The surface covered here is a patch of L-dopachrome isomerase from Plasmodium, a parasite relative of the human cytokine MIF. One part is helical: Q18, S19, S22, E25, N26, S29 and D30 lie along one stretch, with L36 and Y38 further on. Loops supply the rest: M1, G33, K34, P35, I66 and F115. The patch is mixed in character. E25 and D30 are acidic, K34 is basic, N26 is polar, and M1, P35, L36, I66 and F115 offer greasy contact.

Target sequence: MPCCEVITNVNLPDDNVQSTLSQIENAISDVMGKPLGYIMSNYDYQKNLRFGGSNEAYCFVRITSIGGINRSNNSALADQITKLLVSNLNVKSRRIYVEFRDCSAQNFAFSGSLFG

The binder is an antibody Fv, with its heavy chain called HC and its light chain LC. Residues are numbered sequentially along each chain as shown, not by an antibody numbering scheme.

Starting design: VH: EVQLQESGPSLVKPSQTLSLTCSVTGDSVTRGYWSWIRKFPGNKLEYMGYIDDFGLTYYHPSLKSRISITRDTSKNQYYLQLNSVTTEDTATYYCASSHKGVWGAGTTVTVSS VL: DIVLTQSPATLSVTPGDSVSLSCRASQSIYTSLHWYQQKSHESPRLLIKYATTLVSGIPSRFSGSGSGTDFTLSINSVETEDFGMYFCQQVRYMPSTFGGGTKLEIK

Here is the predicted structure of the unmutated complex.
């Protein structure tokens, strides 16, 4: 159900990546009420990213979910995830975008079957 | 405020099916995920499983052959069914909103002939 | 299964003392640990979620720390209503598992 992609030009040691992803998964589970077992996350290091004409540290985060996408949850997740990325990646908050995508159950499959 | 209340028999004979009901107020069983947890004599806790917002279930591997968790969204209830019980299933059974960390008061079930 | 080992099993204190309760995981669970209090004849009460986050409505004298395998629940200046059972739960890996508990009792 929830899928989270972190795209960044910040390269971290593998242990730090795993720790950061686990904290993001915890935030998603806490805010959206989804079991951790259904949350997928990845960390996509891309050295050639630009934002505002600069290649300084940058993050783009995309969260896709069936349900749990609303103004209240999105606001809480944006705040928590931004703080985590600032702390763990040393990225300025003004260089972090977070996108939320609400997906219908018929457009999402698990184990070869649609949720809807 | 979410509140959970367990109900069901306090005594079940070996080989029978244990059936419990959790009545939920203050939230919908279609939101988040809802668990059954039991505390054995000696205070050991076991997470039995959950039912999520889509009605999908997770079961502890040791119970998977005999456990069923279901729900009735119109009554805002969810249920535990444990088949083929033995005296080792004697415990206090709790329902819980795992995403909120709110538990019921628990119901003690004794399995005895 | 992840084994959670709590210590001490019993902690006897006088109101006003500050205490620390330990929970150790058999492998890293990052920060996916919850702390509960259960008093006699009551439902378990969530105190701390995800190792460090104080639950709304819980007194600020409670705090949590740690990550990986070693976690601590701290109570600054124990009050009489704090006596009871404390247990940790890991929520990183299924099946979720619980510690054996620490009984906090009056000295």
């Amino acid at each position: 159900m929830p899928c989270c992609e972190v795209i960044t030009n910040v390269n971290l040691p593998d242990d730090n990546v795993q720790s950061t992803l686990s904290q993001i998964e915890n935030a998603i589970s806490d805010v959206m009420g989804k079991p951790l077992g259904y949350i997928m996350s990845n960390y996509d290091y891309q050295k050639n990213l630009r934002f505002g004409g600069s290649n300084e540290a940058y993050c783009f985060v995309r969260i896709t979910s069936i349900g749990g996408i609303n103004r209240s949850n999105n606001s809480a997740l944006a705040d928590q995830i931004t703080k985590l990325l600032v702390s763990n990646l040393n990225v300025k908050s003004r260089r972090i975008y977070v996108e939320f995508r609400d997906c219908s159950a018929q457009n999402f499959a698990f184990s070869g079957s649609l949720f809807g | 405020e979410v509140q959970l209340q367990e109900s069901g028999p306090s005594l079940v004979k070996p080989s029978q099916t244990l059936s419990l009901t959790c009545s939920v107020t203050g939230d919908s069983v279609t939101r988040g995920y809802w668990s059954w947890i039991r505390k054995f004599p000696g205070n050991k806790l076991e997470y039995m499983g959950y039912i999520d917002d889509f009605g999908l279930t997770y079961y502890h591997p040791s119970l998977k052959s005999r456990i069923s968790i279901t729900r009735d969204t119109s009554k805002n209830q969810y249920y535990l069914q444990l088949n083929s019980v033995t005296t080792e299933d004697t415990a206090t059974y709790y329902c819980a909103s795992s995403h909120k960390g709110v538990w019921g008061a628990g119901t003690t079930v004794t399995v005895s002939s | 299964d992840i084994v959670l080992t709590q210590s001490p099993a019993t902690l006897s204190v006088t109101p006003g003392d500050s205490v620390s309760l330990s929970c150790r995981a058999s492998q890293s669970i990052y920060t996916s640990l919850h702390w509960y209090q259960q008093k006699s004849h009551e439902s378990p009460r969530l105190l701390i979620k995800y190792a460090t986050t104080l639950v709304s409505g819980i007194p600020s004298r409670f705090s949590g720390s740690g990550s990986g395998t070693d976690f601590t629940l701290s109570i600054n200046s124990v009050e009489t209503e704090d006596f009871g059972m404390y247990f940790c739960q890991q929520v990183r890996y299924m099946p979720s598992t619980f510690g054996g508990g620490t009984k906090l009792e009056i000295k």

Everything below, structures and outcomes alike, comes from computation; nothing was measured at the bench.

In the starting model, HC Y33, Y50 and H99 covered the target's G33 to P35 loop, while HC D53 formed a salt bridge with K34. HC F54 lay against M1 and I66, and HC L56 against F115. On the other side, LC Y30 covered Q18, S19 and S22, and LC T31 and S32 hydrogen-bonded to N26. LC K49 and R92 formed salt bridges with D30 and E25, and LC Y50 sat over N26 and D30. Each design below changed the working design, meaning the best one so far.

### Design 1: LC V91I

V91 sits in CDR-L3, where it only grazed the target's L36. The swap to I added a little more greasy side chain.

My guess is that V91I leaves binding essentially unchanged, so the working design stayed as it was. In the model, I91 made fuller contact with L36, and HC D52 picked up a hydrogen bond to Y38. The extra contact probably added too little to matter.

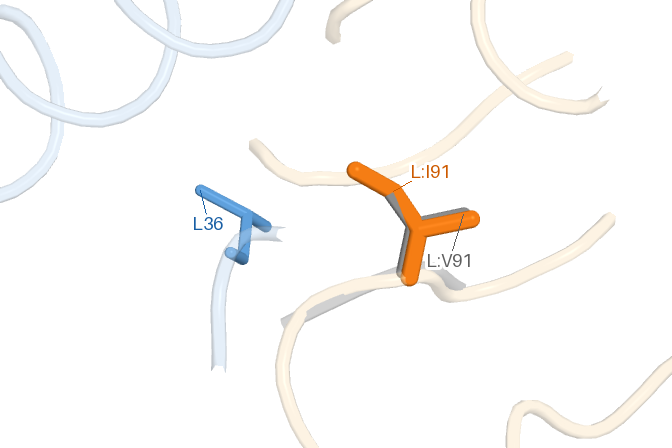
Close-up of LC V91I beside the target's L36, with the old side chain in gray, the new one in orange and the target in blue. Each close-up shows one of several predicted models, with close polar atoms joined by dashes; the text goes by what most predictions agree on, which may be fewer bonds.

### Design 2: HC D53L

D53, in CDR-H2, held the target's K34 through a salt bridge. L is similar in size but carries no charge.

Scoring D53L suggests poorer binding to the target, and the swap was dropped. L53 still lay against K34, but the salt bridge was gone. HC D52 gained a hydrogen bond to Y38, while LC Y30 lost its contact with S19 and LC K49 its close packing with D30. The likely reason is that a greasy side chain cannot answer the lysine's positive charge.

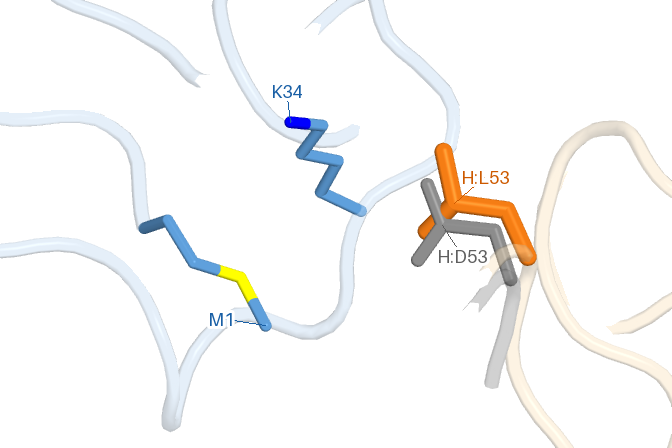
Close-up of HC D53L with the target's M1 and K34.

### Design 3: HC G32V and Y50S, LC Y30F and S32D

Four swaps came together. HC G32, in CDR-H1, just grazed the target's G33, and HC Y50, in CDR-H2, covered P35. In CDR-L1, LC Y30 lay across Q18, S19 and S22, and LC S32 hydrogen-bonded to N26.

The affinity of this variant probably sinks far below the running best, and none of its swaps was kept. The binder shifted on the target. V32, S50 and F30 had no lasting contact, and D32 met L36 instead of N26. HC F54 left M1 for A105, HC L56 reached M1, and HC Y58 moved onto P35. HC Y33 lost K34, and LC K49 lost its packing against D30. Several anchors went at once, so the drop can't be pinned on any one swap.

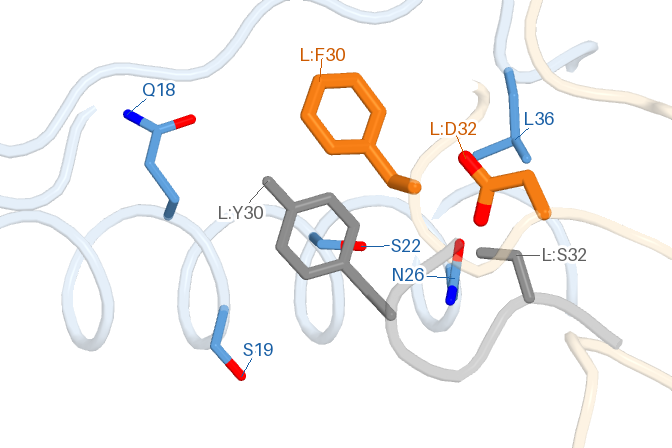
Close-up of the LC swaps S32D and Y30F with the target's Q18, S19, S22, N26 and L36.

### Design 4: LC V91E

This design returned to V91, still only skimming the target's L36, and put an acidic side chain there.

My guess is that V91E weakens binding, and V91 was retained. E91 touched L36 as lightly as V91 had, so the contacts don't explain the result. One possibility is that a negative charge is poorly placed beside a greasy leucine.

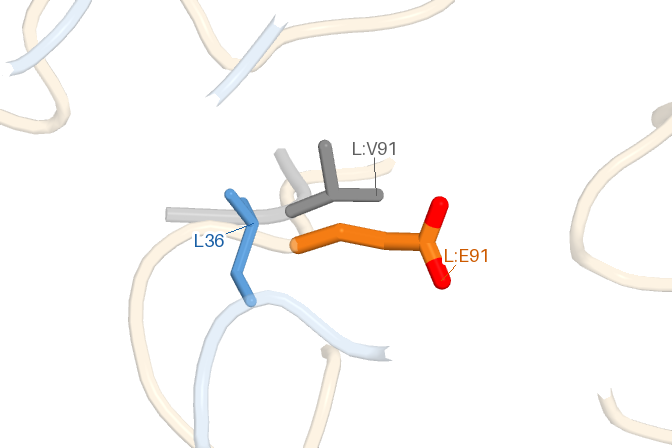
Close-up of LC V91E near the target's L36.

### Design 5: HC Y50G

HC Y50 rested its aromatic ring against the target's P35. G removed the side chain altogether.

Scoring Y50G suggests poorer binding to the target, so the working design kept Y50. G50 had no steady contact. HC Y58 moved in on P35 and Y38, and HC F54 reached A105, but HC Y33 lost its contact with K34. The neighbors apparently did not make up for the missing ring, since tyrosine offers a broad surface to a proline and glycine offers none.

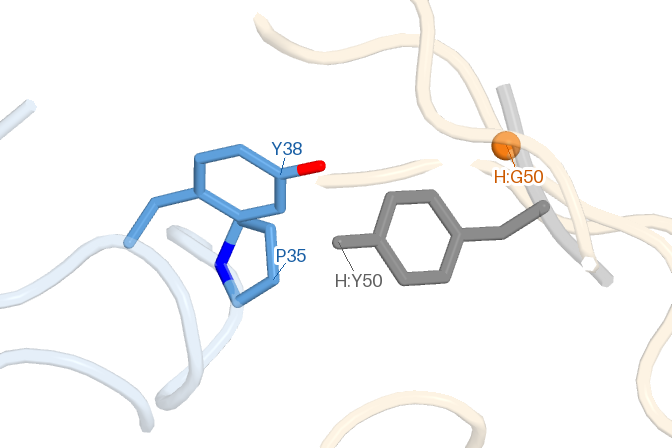
Close-up of HC Y50G with the target's P35 and Y38.

### Design 6: LC R92K

LC R92, in CDR-L3, formed a salt bridge with the target's E25. K keeps the positive charge but swaps arginine's wide, flat head for a single amine.

The R92K variant's affinity probably sinks below the running best, and R92 stayed. K92 kept the salt bridge, and LC V91 came into closer contact with L36, but HC Y33 lost its contact with G33. Charge alone therefore seems not to be enough here; arginine's larger head may suit the spot better.

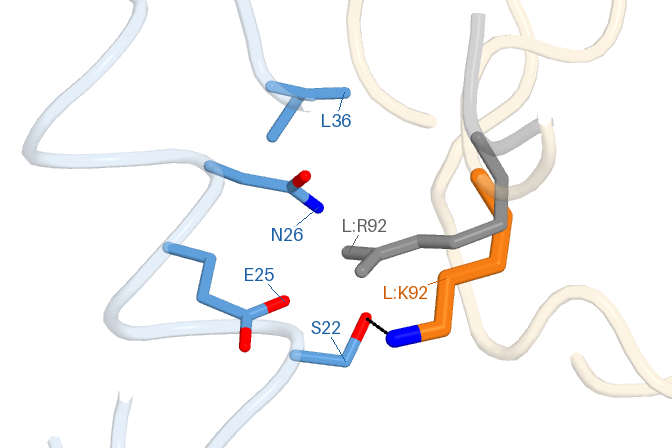
Close-up of LC R92K with the target's S22, E25, N26 and L36.

### Design 7: LC S32T

LC S32 hydrogen-bonded to the target's N26. T keeps the hydroxyl and adds a methyl group.

My guess is that S32T strengthens binding, and T32 was carried forward in the working design. It kept the hydrogen bond and also rested against N26. The likely gain is a little extra contact at no cost in polarity.

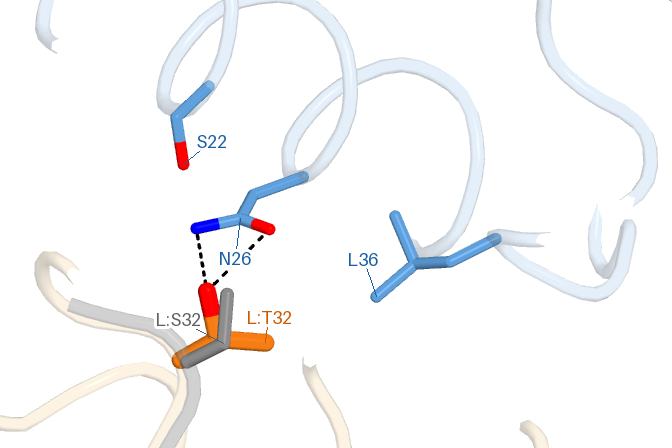
Close-up of LC S32T with the target's S22, N26 and L36.

### Design 8: HC D53E

HC D53 was still paired with the target's K34. E has the same charge on a side chain one carbon longer.

Scoring D53E suggests roughly unchanged binding to the target, so D53 remained. E53 kept the salt bridge and lay along K34 as well. Preserving the negative charge probably explains why so little changed.

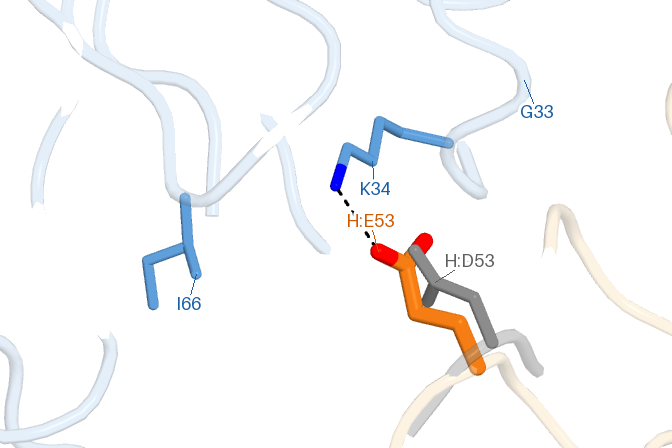
Close-up of HC D53E with the target's G33, K34 and I66.

### Design 9: HC F54L

HC F54, in CDR-H2, lay against the target's M1 and I66. L is also greasy, but smaller and not aromatic.

The F54L variant's affinity probably rises above the running best, and L54 joined the working design. L54 still met both M1 and I66, and HC L56 gained contact with Y38. A compact greasy side chain seems to suit this spot at least as well as a ring, perhaps by leaving its neighbors more room.

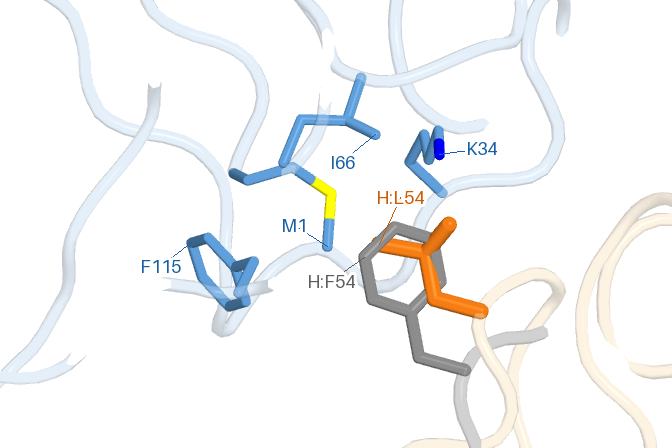
Close-up of HC F54L with the target's M1, K34, I66 and F115.

### Design 10: HC T57H and H99P, LC T32I and Y50N

Another four swaps went in together. HC T57 skimmed the target's Y38, and HC H99, in CDR-H3, lay against G33. LC T32 both hydrogen-bonded to N26 and rested on it. LC Y50, in CDR-L2, covered N26 and D30.

My guess is that this combination weakens binding severely, and all four swaps were discarded. H57 touched Y38 no more than T57 had, and P99 reached D30 as well as G33. I32 kept its contact with N26 but lost the hydrogen bond, while N50 hydrogen-bonded to N26 and D30 in place of the ring's packing. LC T31 also lost its hydrogen bond to N26, and HC L56 its contact with Y38. Weaker polar contact at N26 may have contributed, but the swaps can't be separated.

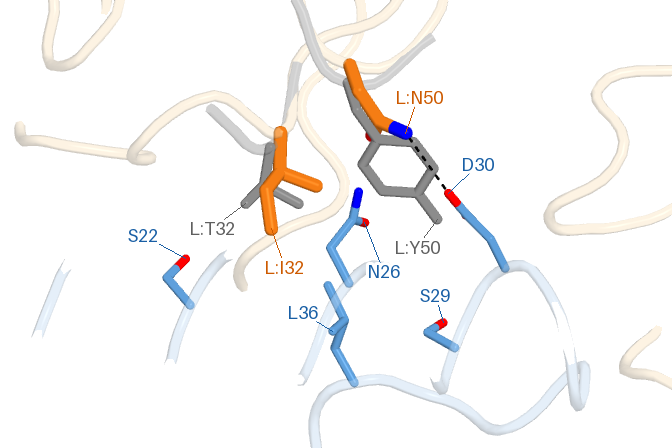
Close-up of the LC swaps T32I and Y50N with the target's S22, N26, S29, D30 and L36.

### Design 11: LC L54R

LC L54, in CDR-L2, had no steady contact with the target. R is longer and positively charged.

Scoring L54R suggests binding to the target is about the same, and L54 was left in place. R54 found no steady contact either, so the swap probably sat too far from the target to matter much.

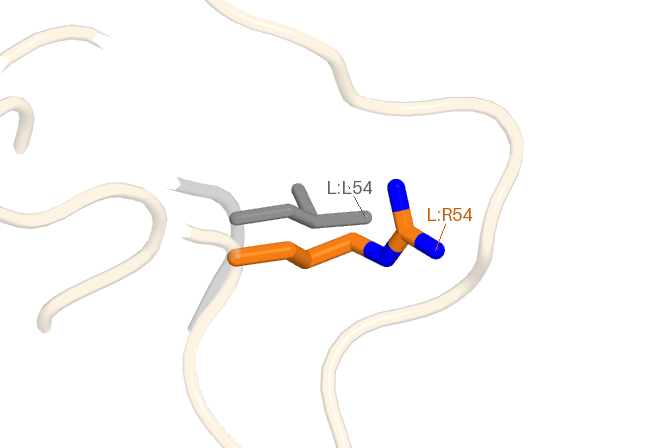
Close-up of LC L54R, with no target residue near enough to be drawn.

### Design 12: HC D53Y

HC D53 now both lay against the target's K34 and formed a salt bridge with it. Y replaced the charge with a large aromatic side chain bearing a hydroxyl.

The D53Y variant's affinity probably falls far below the running best, so D53 was kept. Y53 made contacts of its own: it lay against K34, hydrogen-bonded to it, and hydrogen-bonded to the backbone of I66. HC D52 turned from P35 to Y38, and HC L56 lost Y38. New hydrogen bonds apparently did not repay the loss of a charge facing lysine, and tyrosine's bulk may have disturbed the neighboring contacts.

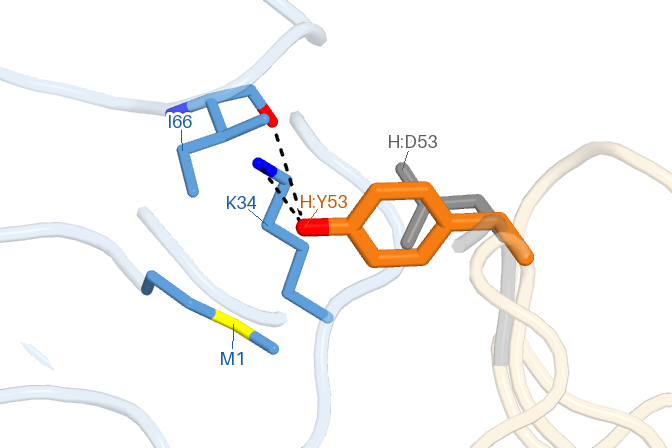
Close-up of HC D53Y with the target's M1, K34 and I66.

### Design 13: HC H99N

HC H99 lay against the target's G33. N is smaller and polar, without the ring.

My guess is that H99N leaves binding about the same, and H99 stayed for the time being. N99 kept the contact with G33, and HC D52 gained one with Y38. Glycine has no side chain to grip, which may be why the ring was not missed.

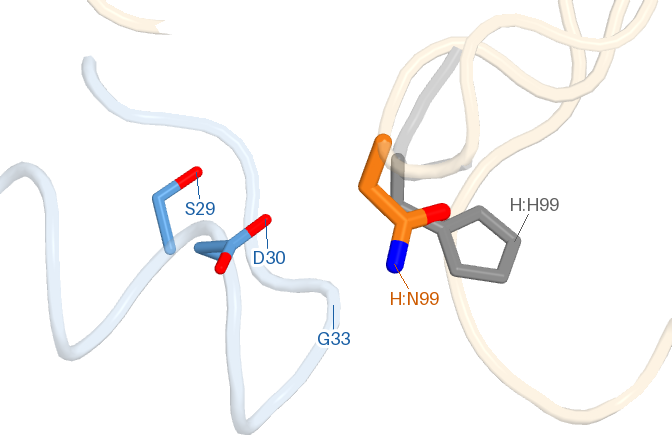
Close-up of HC H99N with the target's S29, D30 and G33.

### Design 14: HC R31S, L56I and H99N, LC V91S

Four swaps were combined, among them H99N again. HC R31, in CDR-H1, had no steady contact. HC L56 lay against the target's Y38 and F115, HC H99 against G33, and LC V91 only grazed L36.

Scoring the combination suggests better binding to the target, and all four swaps entered the working design. S31 still touched nothing steadily, I56 kept Y38 and F115, N99 kept G33, and S91 grazed L36 as before. LC R92 gained a hydrogen bond to N26. H99N alone had made little difference, but the other three were not tested singly in this background, so the credit stays shared.

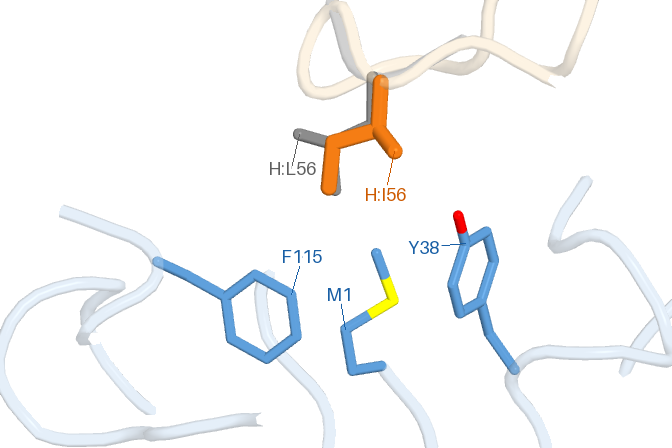
Close-up of HC L56I with the target's M1, Y38 and F115.

### Design 15: LC R92S

By now LC R92 lay against the target's S22, formed a salt bridge with E25 and hydrogen-bonded to N26. S is short and uncharged.

The R92S variant's affinity probably drops far below the running best, and R92 was kept. S92 had no steady contact at all. LC T31 lost its hydrogen bond to N26 too, while the backbone of HC T57 gained one to Y38. Serine is most likely too short, and lacks the charge, to replace what arginine did.

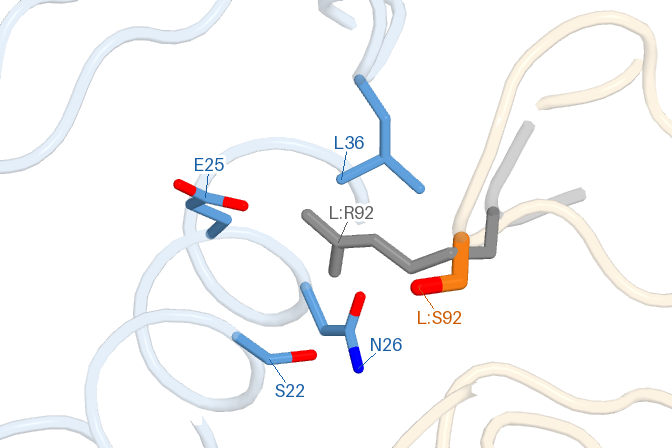
Close-up of LC R92S with the target's S22, E25, N26 and L36.

### Design 16: HC G32E and Y33L, LC Y30V and T32S

The four swaps here fell in CDR-H1 and CDR-L1. HC G32 grazed the target's G33, and HC Y33 covered G33, K34 and P35. LC Y30 lay against Q18 and S22, and LC T32 hydrogen-bonded to N26.

My guess is that this combination weakens binding badly, and the working design was left alone. The model did not settle on a trustworthy placement, so no new contacts can be read from it. Losing two tyrosines at once may be part of the reason, but the swaps can't be told apart.

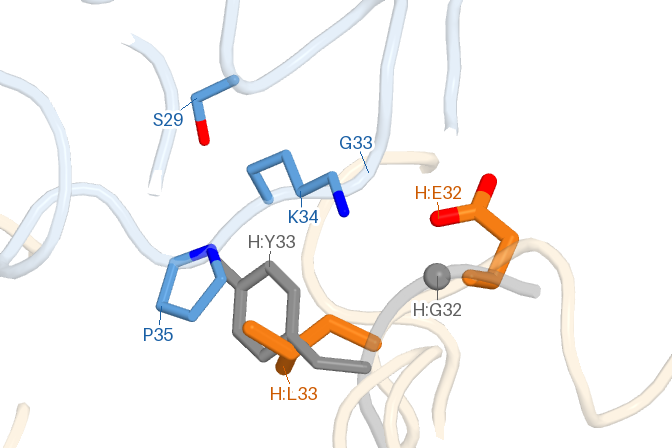
Close-up of the HC swaps Y33L and G32E with the target's S29, G33, K34 and P35.

### The final design

The best design overall was design 14, which also carried LC S32T and HC F54L from earlier. It is predicted to bind far better than the starting design, with a confidently modelled interface.

Final design: VH: EVQLQESGPSLVKPSQTLSLTCSVTGDSVTSGYWSWIRKFPGNKLEYMGYIDDLGITYYHPSLKSRISITRDTSKNQYYLQLNSVTTEDTATYYCASSNKGVWGAGTTVTVSS VL: DIVLTQSPATLSVTPGDSVSLSCRASQSIYTTLHWYQQKSHESPRLLIKYATTLVSGIPSRFSGSGSGTDFTLSINSVETEDFGMYFCQQSRYMPSTFGGGTKLEIK

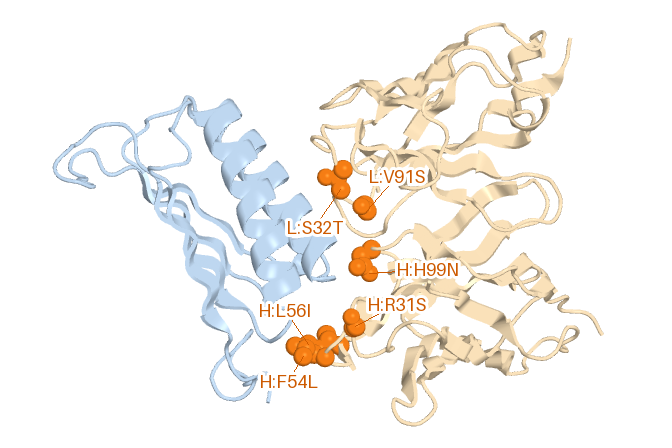
The whole final complex, with the target in pale blue, the binder in pale orange and the side chains that differ from the start as orange spheres.

### What this target wants from a binder

The predictions favor a negative charge opposite the target's K34. At HC 53, D and E scored about alike, while L was worse and Y far worse. They also favor arginine at LC 92, facing E25 and N26: K kept the salt bridge yet scored lower, and S was far worse.

Beside P35, they favor a tyrosine at HC 50, since G cost binding by itself. HC Y33 and LC Y30 look like useful broad contacts too, but they were changed only in groups, so their separate worth is uncertain. Against M1 and I66, a compact greasy residue at HC 54 is favored, with L ahead of F. I at HC 56 fits near Y38 and F115, though its own effect was never isolated.

Near N26, LC 32 favors a small side chain with a hydroxyl, T over S. D and I there appeared only in failing groups, which is a caution rather than proof. LC 91 is best kept uncharged: I changed little, E hurt, and S was accepted as part of a group. HC 99 tolerates N in place of H, and LC 54 appears to lie outside the interface.

The main things to avoid, on these predictions, are removing the charges that face K34 and E25, stripping the ring from HC 50, and changing several anchor residues at once.